Design review of a minibinder against a Sphingobacterium DUF4476 protein

The binder covers a surface of the DUF4476 domain-containing protein from Sphingobacterium where a sheet, neighbouring helices and several loops meet. Aromatic and aliphatic side chains line the middle, with polar and charged ones around them. Nothing here rests on measurement: every structure and every effect on binding is predicted.

Target sequence: MKTIKYILILATFFILSFQANAQEFNKSIDIVGFTQDQTFDHLKQFALENDYFIEKLDREEGFIQLGYLSRTNNLFKKDYKLSINVLLDSINDNDCRITLQIYMQEATTRDFITTYEDIGMIKSQKGYSDLLLLIKTYMDRQR

Starting binder, 63 residues in three helices: MSRRERIAALGEEAYERYGKRRGMTEDDRERALALLDMLLRTYGDISDEEIKAELAELFADAQ

Modelled complex:
């Protein structure tokens, strides 16, 4: 079964129904049935299974920083790095909230010197919702 | 053809057909494609039609 397709369909319907009044996109998702520590451990495994670089781990503060390098090929003039800050908060004794902050940098190489320029936090609602749903799907499989 | 090559080719087509008239720059196109590359890393096998659908949504979100 291709669960990603069903998740995308359900997420689109659900988001349209409940987010109309907020006028801002959601960067958080609640994970029921996992503590903050359990969620932290599973997110480390998620990152390793999907070839994210783990740039920082802080279990006590509930913080994970992941990196992803996109080298899109000779058709593009720049490389891009995405940095994903994952913030974990306990909702209660058994549930955890995951909040994402996704930053992008672009790299330009000139005269064999590479420089990185901050683009800032991405503004894509779909980028956030898709990554949150991928994480939730992963967490659901760990049950 | 690699996933990144497929994304680049389909992204260029979508940019020429839709993105330019929406005011997207070439930088906007590349940034959206980099985000899509990250997202598709975890999807597994994905068809060209699904890539096109994701591009359409991401281009609608682009600045």
């Amino acid at each position: 079964m291709k669960t990603i397709k069903y998740i995308l369909i359900l997420a689109t319907f659900f988001i349209l129904s409940f987010q109309a009044n907020a006028q801002e996109f959601n960067k958080s998702i609640d994970i029921v049935g996992f503590t903050q520590d359990q969620t932290f451990d599973h997110l480390k495994q998620f990152a390793l299974e999907n070839d994210y670089f783990i740039e920082k781990l802080d279990r006590e503060e509930g913080f994970i920083q992941l990196g992803y390098l996109s080298r899109t090929n000779n058709l593009f003039k720049k490389d891009y790095k995405l940095s994903i800050n994952v913030l974990l908060d306990s909702i209660n004794d058994n549930d955890c909230r995951i909040t994402l902050q996704i930053y992008m940098q672009e790299a330009t190489t000139r005269d064999f010197i590479t420089t990185y320029e901050d683009i800032g936090m991405i503004k894509s609602q779909k980028g956030y919702s898709d990554l949150l749903l991928l994480i939730k799907t992963y967490m659901d499989r760990q049950r | 053809m690699s996933r990144r090559e497929r994304i680049a080719a389909l992204g260029e087509e979508a940019y020429e057909r839709y993105g330019k008239r929406r005011g997207m720059t070439e930088d906007d196109r590349e940034r959206a494609l980099a985000l899509l590359d990250m997202l598709l890393r975890t999807y597994g096998d994905i068809s060209d039609e699904e890539i096109k659908a994701e591009l359409a949504e991401l281009f609608a979100d682009a600045q």

Each round makes one mutation in the binder and compares the variant with the parent, the best design so far.

Round 1. The prediction for p.Met38Asp is greatly impaired binding. In the parent, Met38 reaches from helix 2 into a pocket formed by the target's Tyr52, Tyr68, Leu82 and Ile84. The variant cannot be placed reliably on the target. Aspartate probably fails to fill the pocket and brings a charge that is costly to bury.

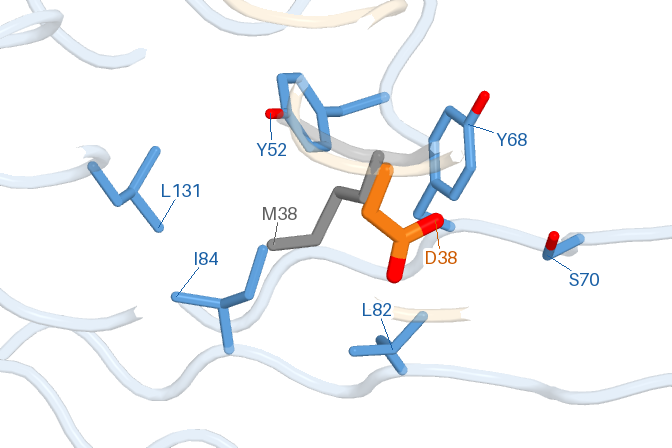
Mutation p.Met38Asp laid onto the parent's pose near target Tyr52, Tyr68, Leu82 and Ile84, with the old side chain gray, the new one orange and target residues blue. Dashes in these pictures mark polar contacts in a single prediction; the text follows the consensus of the predictions, so the two can differ.

Round 2. The p.Gln63Ala variant is predicted to bind about as strongly as the parent. The binder's terminal Gln63 only grazes target Lys123, and alanine makes no lasting contact, so there seems little to lose. The parent stays.

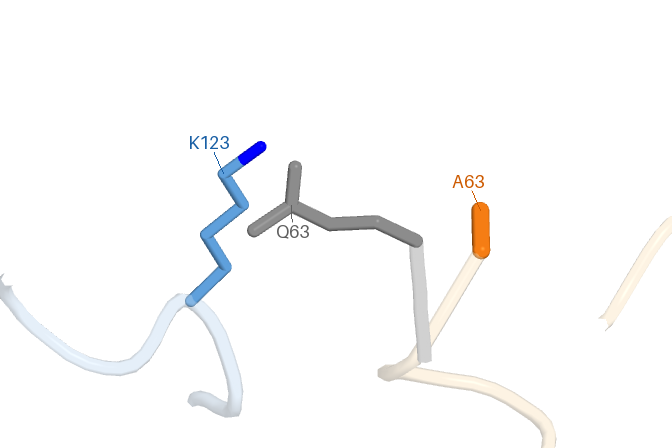
Mutation p.Gln63Ala with target Lys123.

Round 3. In silico, the affinity of p.Glu50Gln is on par with the parent's. Neither side chain engages the target consistently from this helix 3 position. Elsewhere, binder Thr42 gains contact with target Phe46 while binder Ala8 leaves target Phe76, with no evident net effect. The mutation is not kept.

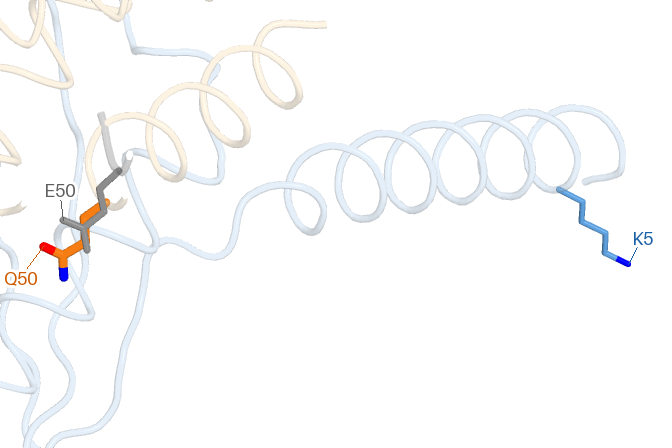
Mutation p.Glu50Gln with target Lys5.

Round 4. With p.Arg29Met, the binder is expected to bind about as well as the parent. Arg29 on helix 2 brushes target Phe76, but methionine finds no regular partner. A hydrophobic side chain apparently gains nothing here, and arginine stays.

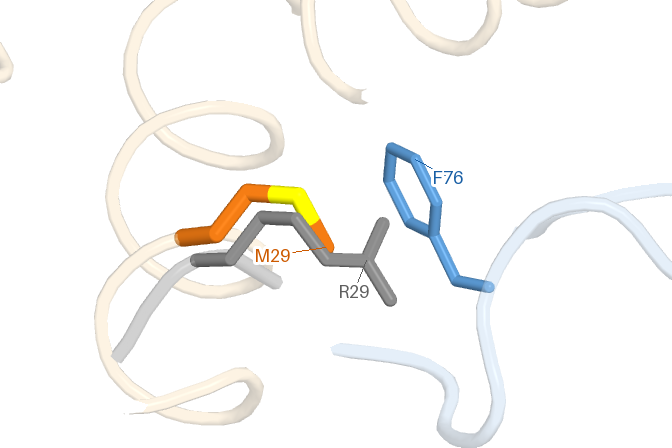
Mutation p.Arg29Met with target Phe76.

Round 5. Modelling of p.Asp61Ala gives impaired binding. Asp61 on helix 3 hydrogen-bonds to target Ser124 and to the backbone of Gln125 and Lys126, at the start of a target helix. Alanine loses all of this, and helix 1 also gives up contacts with target Tyr68 and Phe76. A carboxylate suits the exposed backbone amides at a helix start, so the loss of this cap is the likely cause.

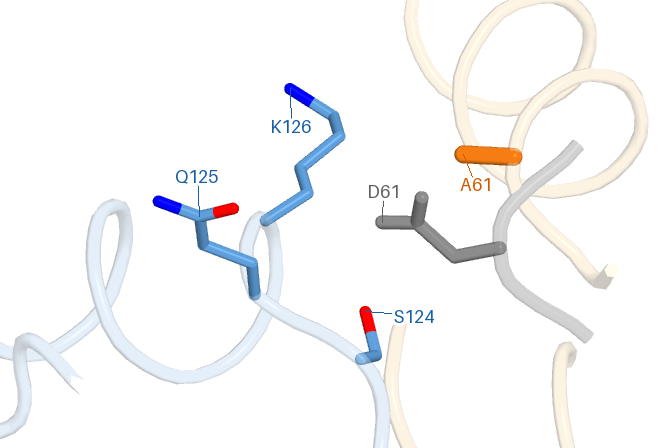
Mutation p.Asp61Ala with target Ser124, Gln125 and Lys126.

Round 6. The p.Glu5Gln variant is computed to bind about as strongly as the parent. Glu5 on helix 1 has no stable partner, whereas glutamine rests against target Leu75, and binder Thr42 again reaches target Phe46. These additions seem too minor to matter, and the mutation is dropped.

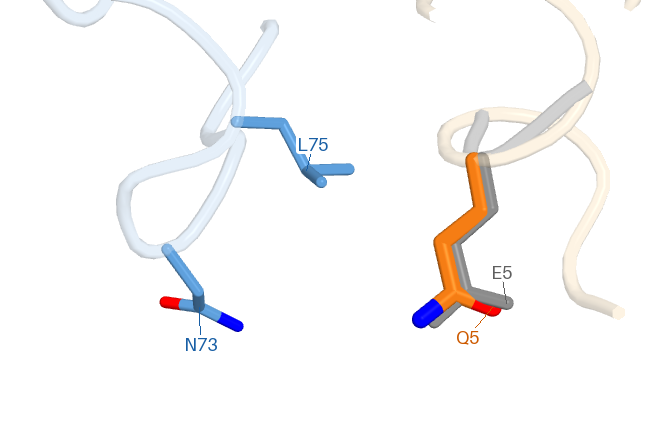
Mutation p.Glu5Gln with target Asn73 and Leu75.

Round 7. For p.Glu57Lys, predicted affinity falls far below the parent's. Glu57 on helix 3 lies against target Lys126 and forms a salt bridge with it. The variant has no dependable binding mode, probably because reversing the charge replaces attraction with repulsion. How much the salt bridge alone is worth remains open.

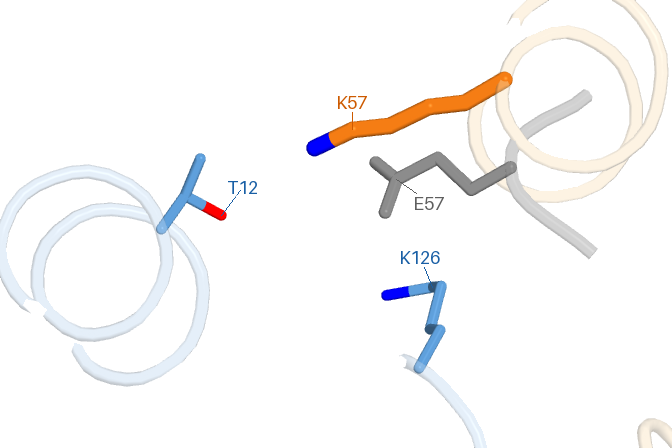
Mutation p.Glu57Lys laid onto the parent's pose, with target Thr12 and Lys126.

Round 8. With p.Met38Ile, the binder is expected to bind far more weakly than the parent. Methionine's fit among target Tyr52, Tyr68, Leu82 and Ile84 gives way to an uncertain placement of the whole binder. Hydrophobicity alone is evidently insufficient: isoleucine is shorter and branches near the backbone, so it may not reach as deep.

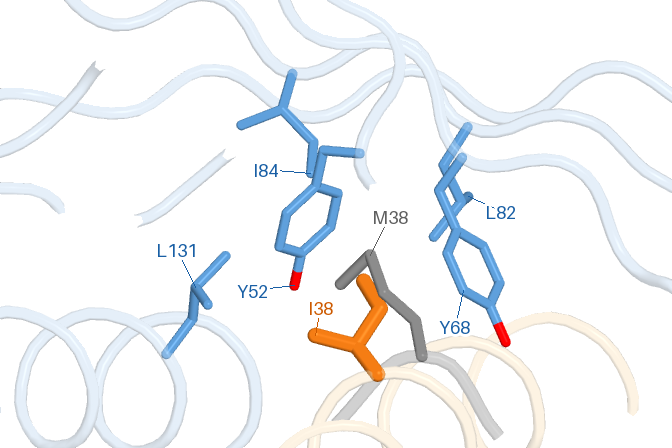
Mutation p.Met38Ile with target Tyr52, Tyr68, Leu82 and Ile84.

Round 9. The prediction for p.Met38Trp is impaired binding. Tryptophan keeps methionine's contacts with target Tyr68, Leu82 and Ile84, hydrogen-bonds to Tyr52, and extends to Ile102, Gly127 and Leu131. However, binder Arg4 and Asp37 each lose an interaction with target Tyr68, and binder Ala8 leaves target Phe76. The large ring seems to fill the pocket at its neighbours' expense. Slender, flexible methionine stays.

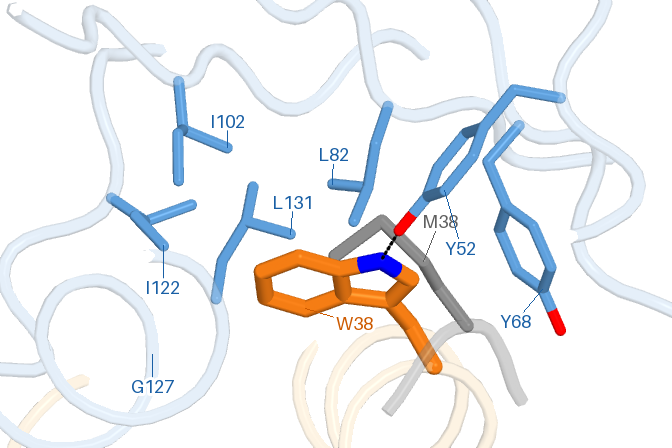
Mutation p.Met38Trp with target Tyr52, Tyr68, Leu82, Ile102 and Leu131.

Round 10. The p.Leu35Tyr variant is predicted to bind far less strongly than the parent. Leu35 on helix 2 sits against target Ile122, and with tyrosine no trustworthy complex emerges. The ring may be too bulky for this nonpolar spot, and its hydroxyl may lack a partner.

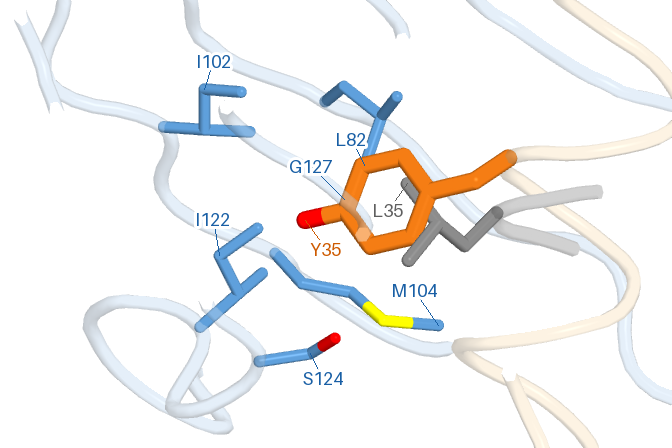
Mutation p.Leu35Tyr with target Leu82, Ile102, Met104 and Ile122.

Round 11. In silico, the affinity of p.Ala8Asp improves greatly over the parent's. Ala8 on helix 1 leans on target Leu75 and Phe76, whereas aspartate only lightly meets Thr72 and Lys77. The larger changes are nearby: binder Glu12 and Glu30 form salt bridges with target Lys77, and Glu30 leaves Phe76. Binder Arg4 trades hydrogen bonds to target Tyr68 and the Arg71 backbone for one to Ser70. The gain plausibly comes from this target loop settling with its lysine among the binder's acids. This variant becomes the parent.

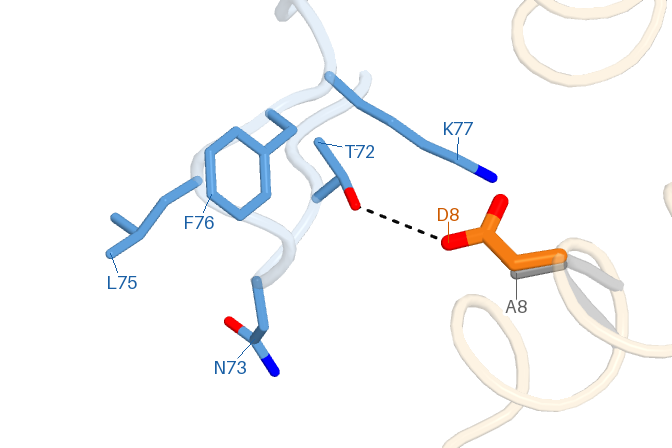
Mutation p.Ala8Asp with target Thr72, Leu75, Phe76 and Lys77.

Round 12. With p.Gln63Glu, the binder is expected to bind about as well as the new parent. Glutamine's faint contact with target Lys123 disappears, and glutamate forms no salt bridge in its place. As in round 2, the terminus seems to contribute little, and Gln63 stays.

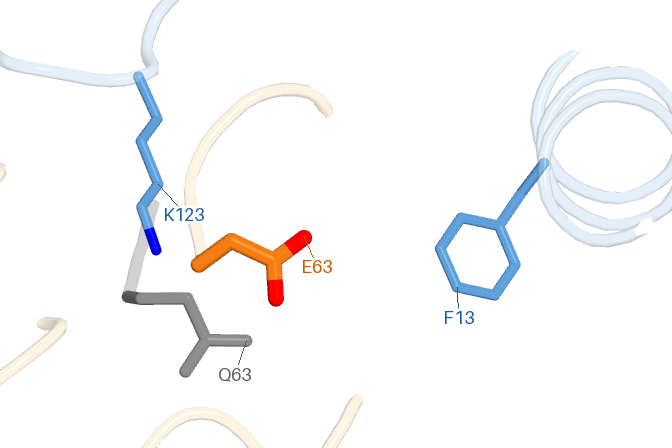
Mutation p.Gln63Glu with target Phe13 and Lys123.

Round 13. Modelling of p.Glu54Phe gives essentially unaltered binding. Glu54 on helix 3 forms a salt bridge with target Lys126 but also lies near the like-charged Asp130. Phenylalanine merely skims Asp130, while binder Arg4 gains contact with target Thr72. Losing an attraction and a repulsion together may cancel out. The parent stays.

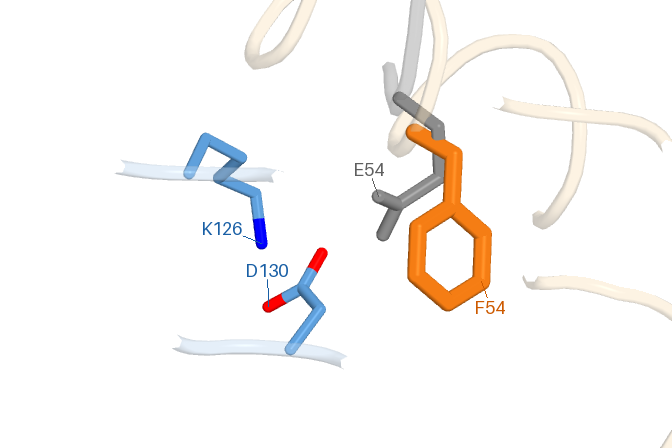
Mutation p.Glu54Phe with target Lys126 and Asp130.

Round 14. The p.Arg3Tyr variant is computed to bind less strongly than the parent. Arg3 on helix 1 has only marginal contact with target Tyr68, and tyrosine has none that persists. Binder Arg4 gains contacts with target Ser70, Thr72 and Lys78, but the salt bridge from binder Glu12 to target Lys77 is lost. That loss may contribute, although the contacts do not clearly explain the result.

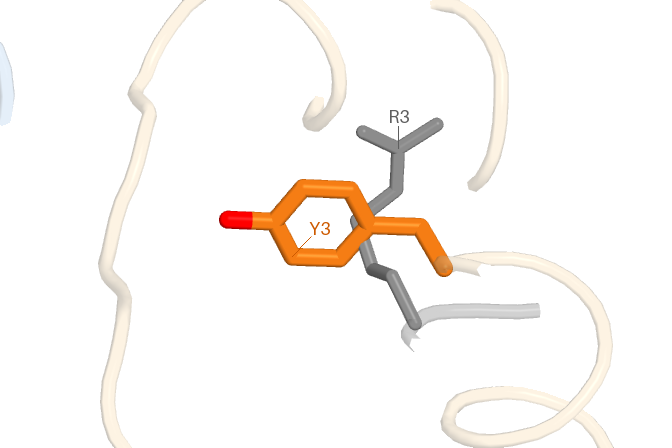
Mutation p.Arg3Tyr with the parent laid onto the variant's pose, where no target residue is close enough to draw.

Round 15. For p.Arg41Ser, predicted affinity improves over the parent's. Both side chains touch target Tyr68 from helix 2. Arg41 paired with target Asp51 in the starting design but no longer does in this parent. With serine, binder Arg3 takes up that salt bridge, and binder Arg4 adds contacts with target Ser70 and Thr72, while binder Arg31 loses its salt bridge to target Glu106. Removing a long cation plausibly makes room for Arg3. This variant becomes the parent.

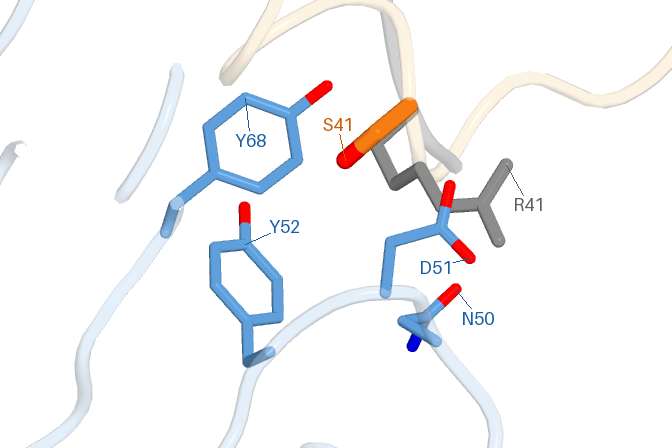
Mutation p.Arg41Ser with target Asn50, Asp51, Tyr52 and Tyr68.

Round 16. With p.Leu35Phe, the binder is expected to bind more weakly than the parent. Leu35 now contacts target Leu82, Ile122 and Gly127, and phenylalanine adds Ile102. Some polar contacts form elsewhere, including the one between binder Arg31 and target Glu106, but binder Glu30 loses its salt bridge to target Lys77 and binder Leu58 leaves target Lys126. Taken with round 10, this suggests an aromatic ring is too large here even without a hydroxyl.

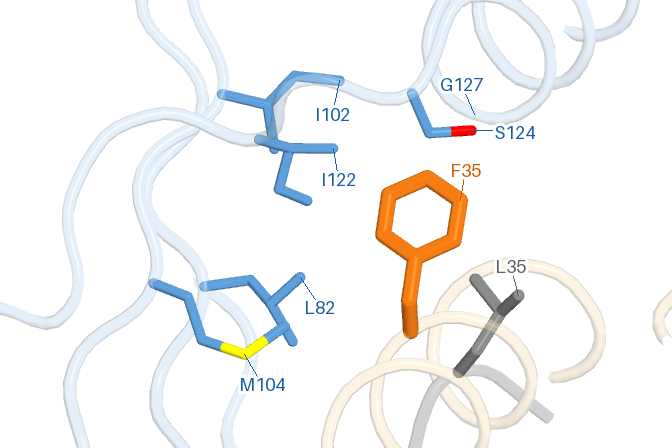
Mutation p.Leu35Phe with target Leu82, Ile102, Ile122 and Gly127.

Round 17. The prediction for p.Arg31Glu is improved binding. Arg31 on helix 2 lies along target Tyr80, Met104 and Ile119, now without a salt bridge. Glutamate keeps Met104, reaches Ile122 and hydrogen-bonds to the backbone of Lys123 and Ser124. Binder Asp28 also pairs with target Lys123, and binder Glu5 and Ser41 gain contacts with target Asn73 and Asp51 respectively, though the backbone of binder Met38 loses a hydrogen bond to target Tyr52. An acid probably suits this loop's backbone amides and lysine better than arginine does. The mutation is carried forward.

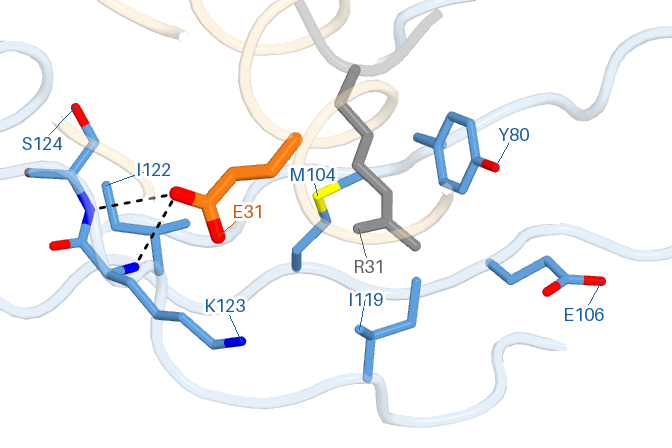
Mutation p.Arg31Glu with target Met104, Ile122, Lys123 and Ser124.

Round 18. The p.Ser41Ile variant is predicted to bind less strongly than the parent. Serine touches target Asp51 and Tyr68, whereas isoleucine shifts to Tyr52 and Tyr68. Binder Thr42 gains a hydrogen bond to target Asn50 but leaves Phe46, and hydrogen bonds from binder Asp37 to target Tyr68 (through the binder's backbone) and from binder Glu5 to target Asn73 are lost. As with arginine, a larger side chain seems to crowd this edge, so serine stays.

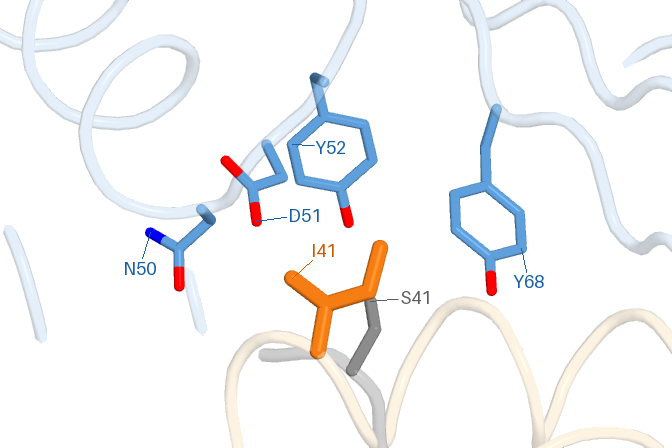
Mutation p.Ser41Ile with target Asn50, Asp51, Tyr52 and Tyr68.

The best design is the round 17 variant, which combines p.Ala8Asp, p.Arg41Ser and p.Arg31Glu. It is predicted to bind far better than the starting binder, and its interface is modelled with confidence.

Final sequence: MSRRERIDALGEEAYERYGKRRGMTEDDREEALALLDMLLSTYGDISDEEIKAELAELFADAQ

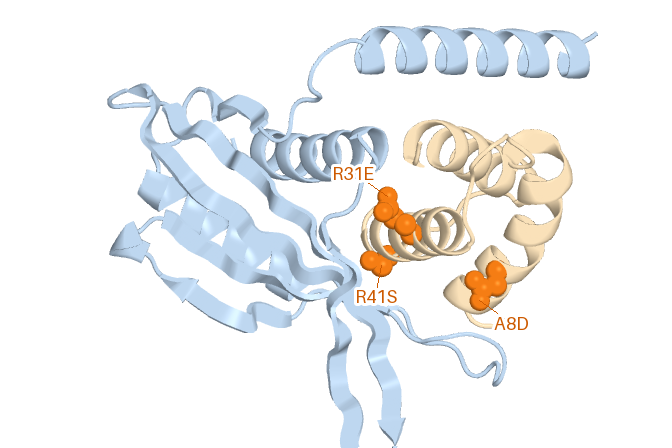
The final complex, with the target pale blue, the binder pale orange and the side chains that differ from the start as orange spheres.

The predictions favor a closely fitted hydrophobic centre on helix 2. Binder position 38 does best with methionine, in the pocket of target Tyr52, Tyr68, Leu82 and Ile84, and position 35 with leucine, against target Ile122. Binder Ala34, Asp37, Leu39 and Thr42 surround them but remain untested. At position 41, small polar serine is preferred, apparently leaving binder Arg3 free to meet target Asp51.

Around that centre, the predictions favor acids facing the target's lysines and exposed backbone: binder Asp8 and Glu30 near target Lys77, Glu31 at the backbone of target Lys123 and Ser124, Glu57 beside target Lys126, and Asp61 capping the target helix. Binder positions 5, 29, 50, 54 and 63 tolerate the substitutions tried. The models argue against charge, branching or great bulk at 38, aromatic rings at 35, larger side chains at 41, tyrosine at 3, a positive charge at 57 and removal of the carboxylate at 61.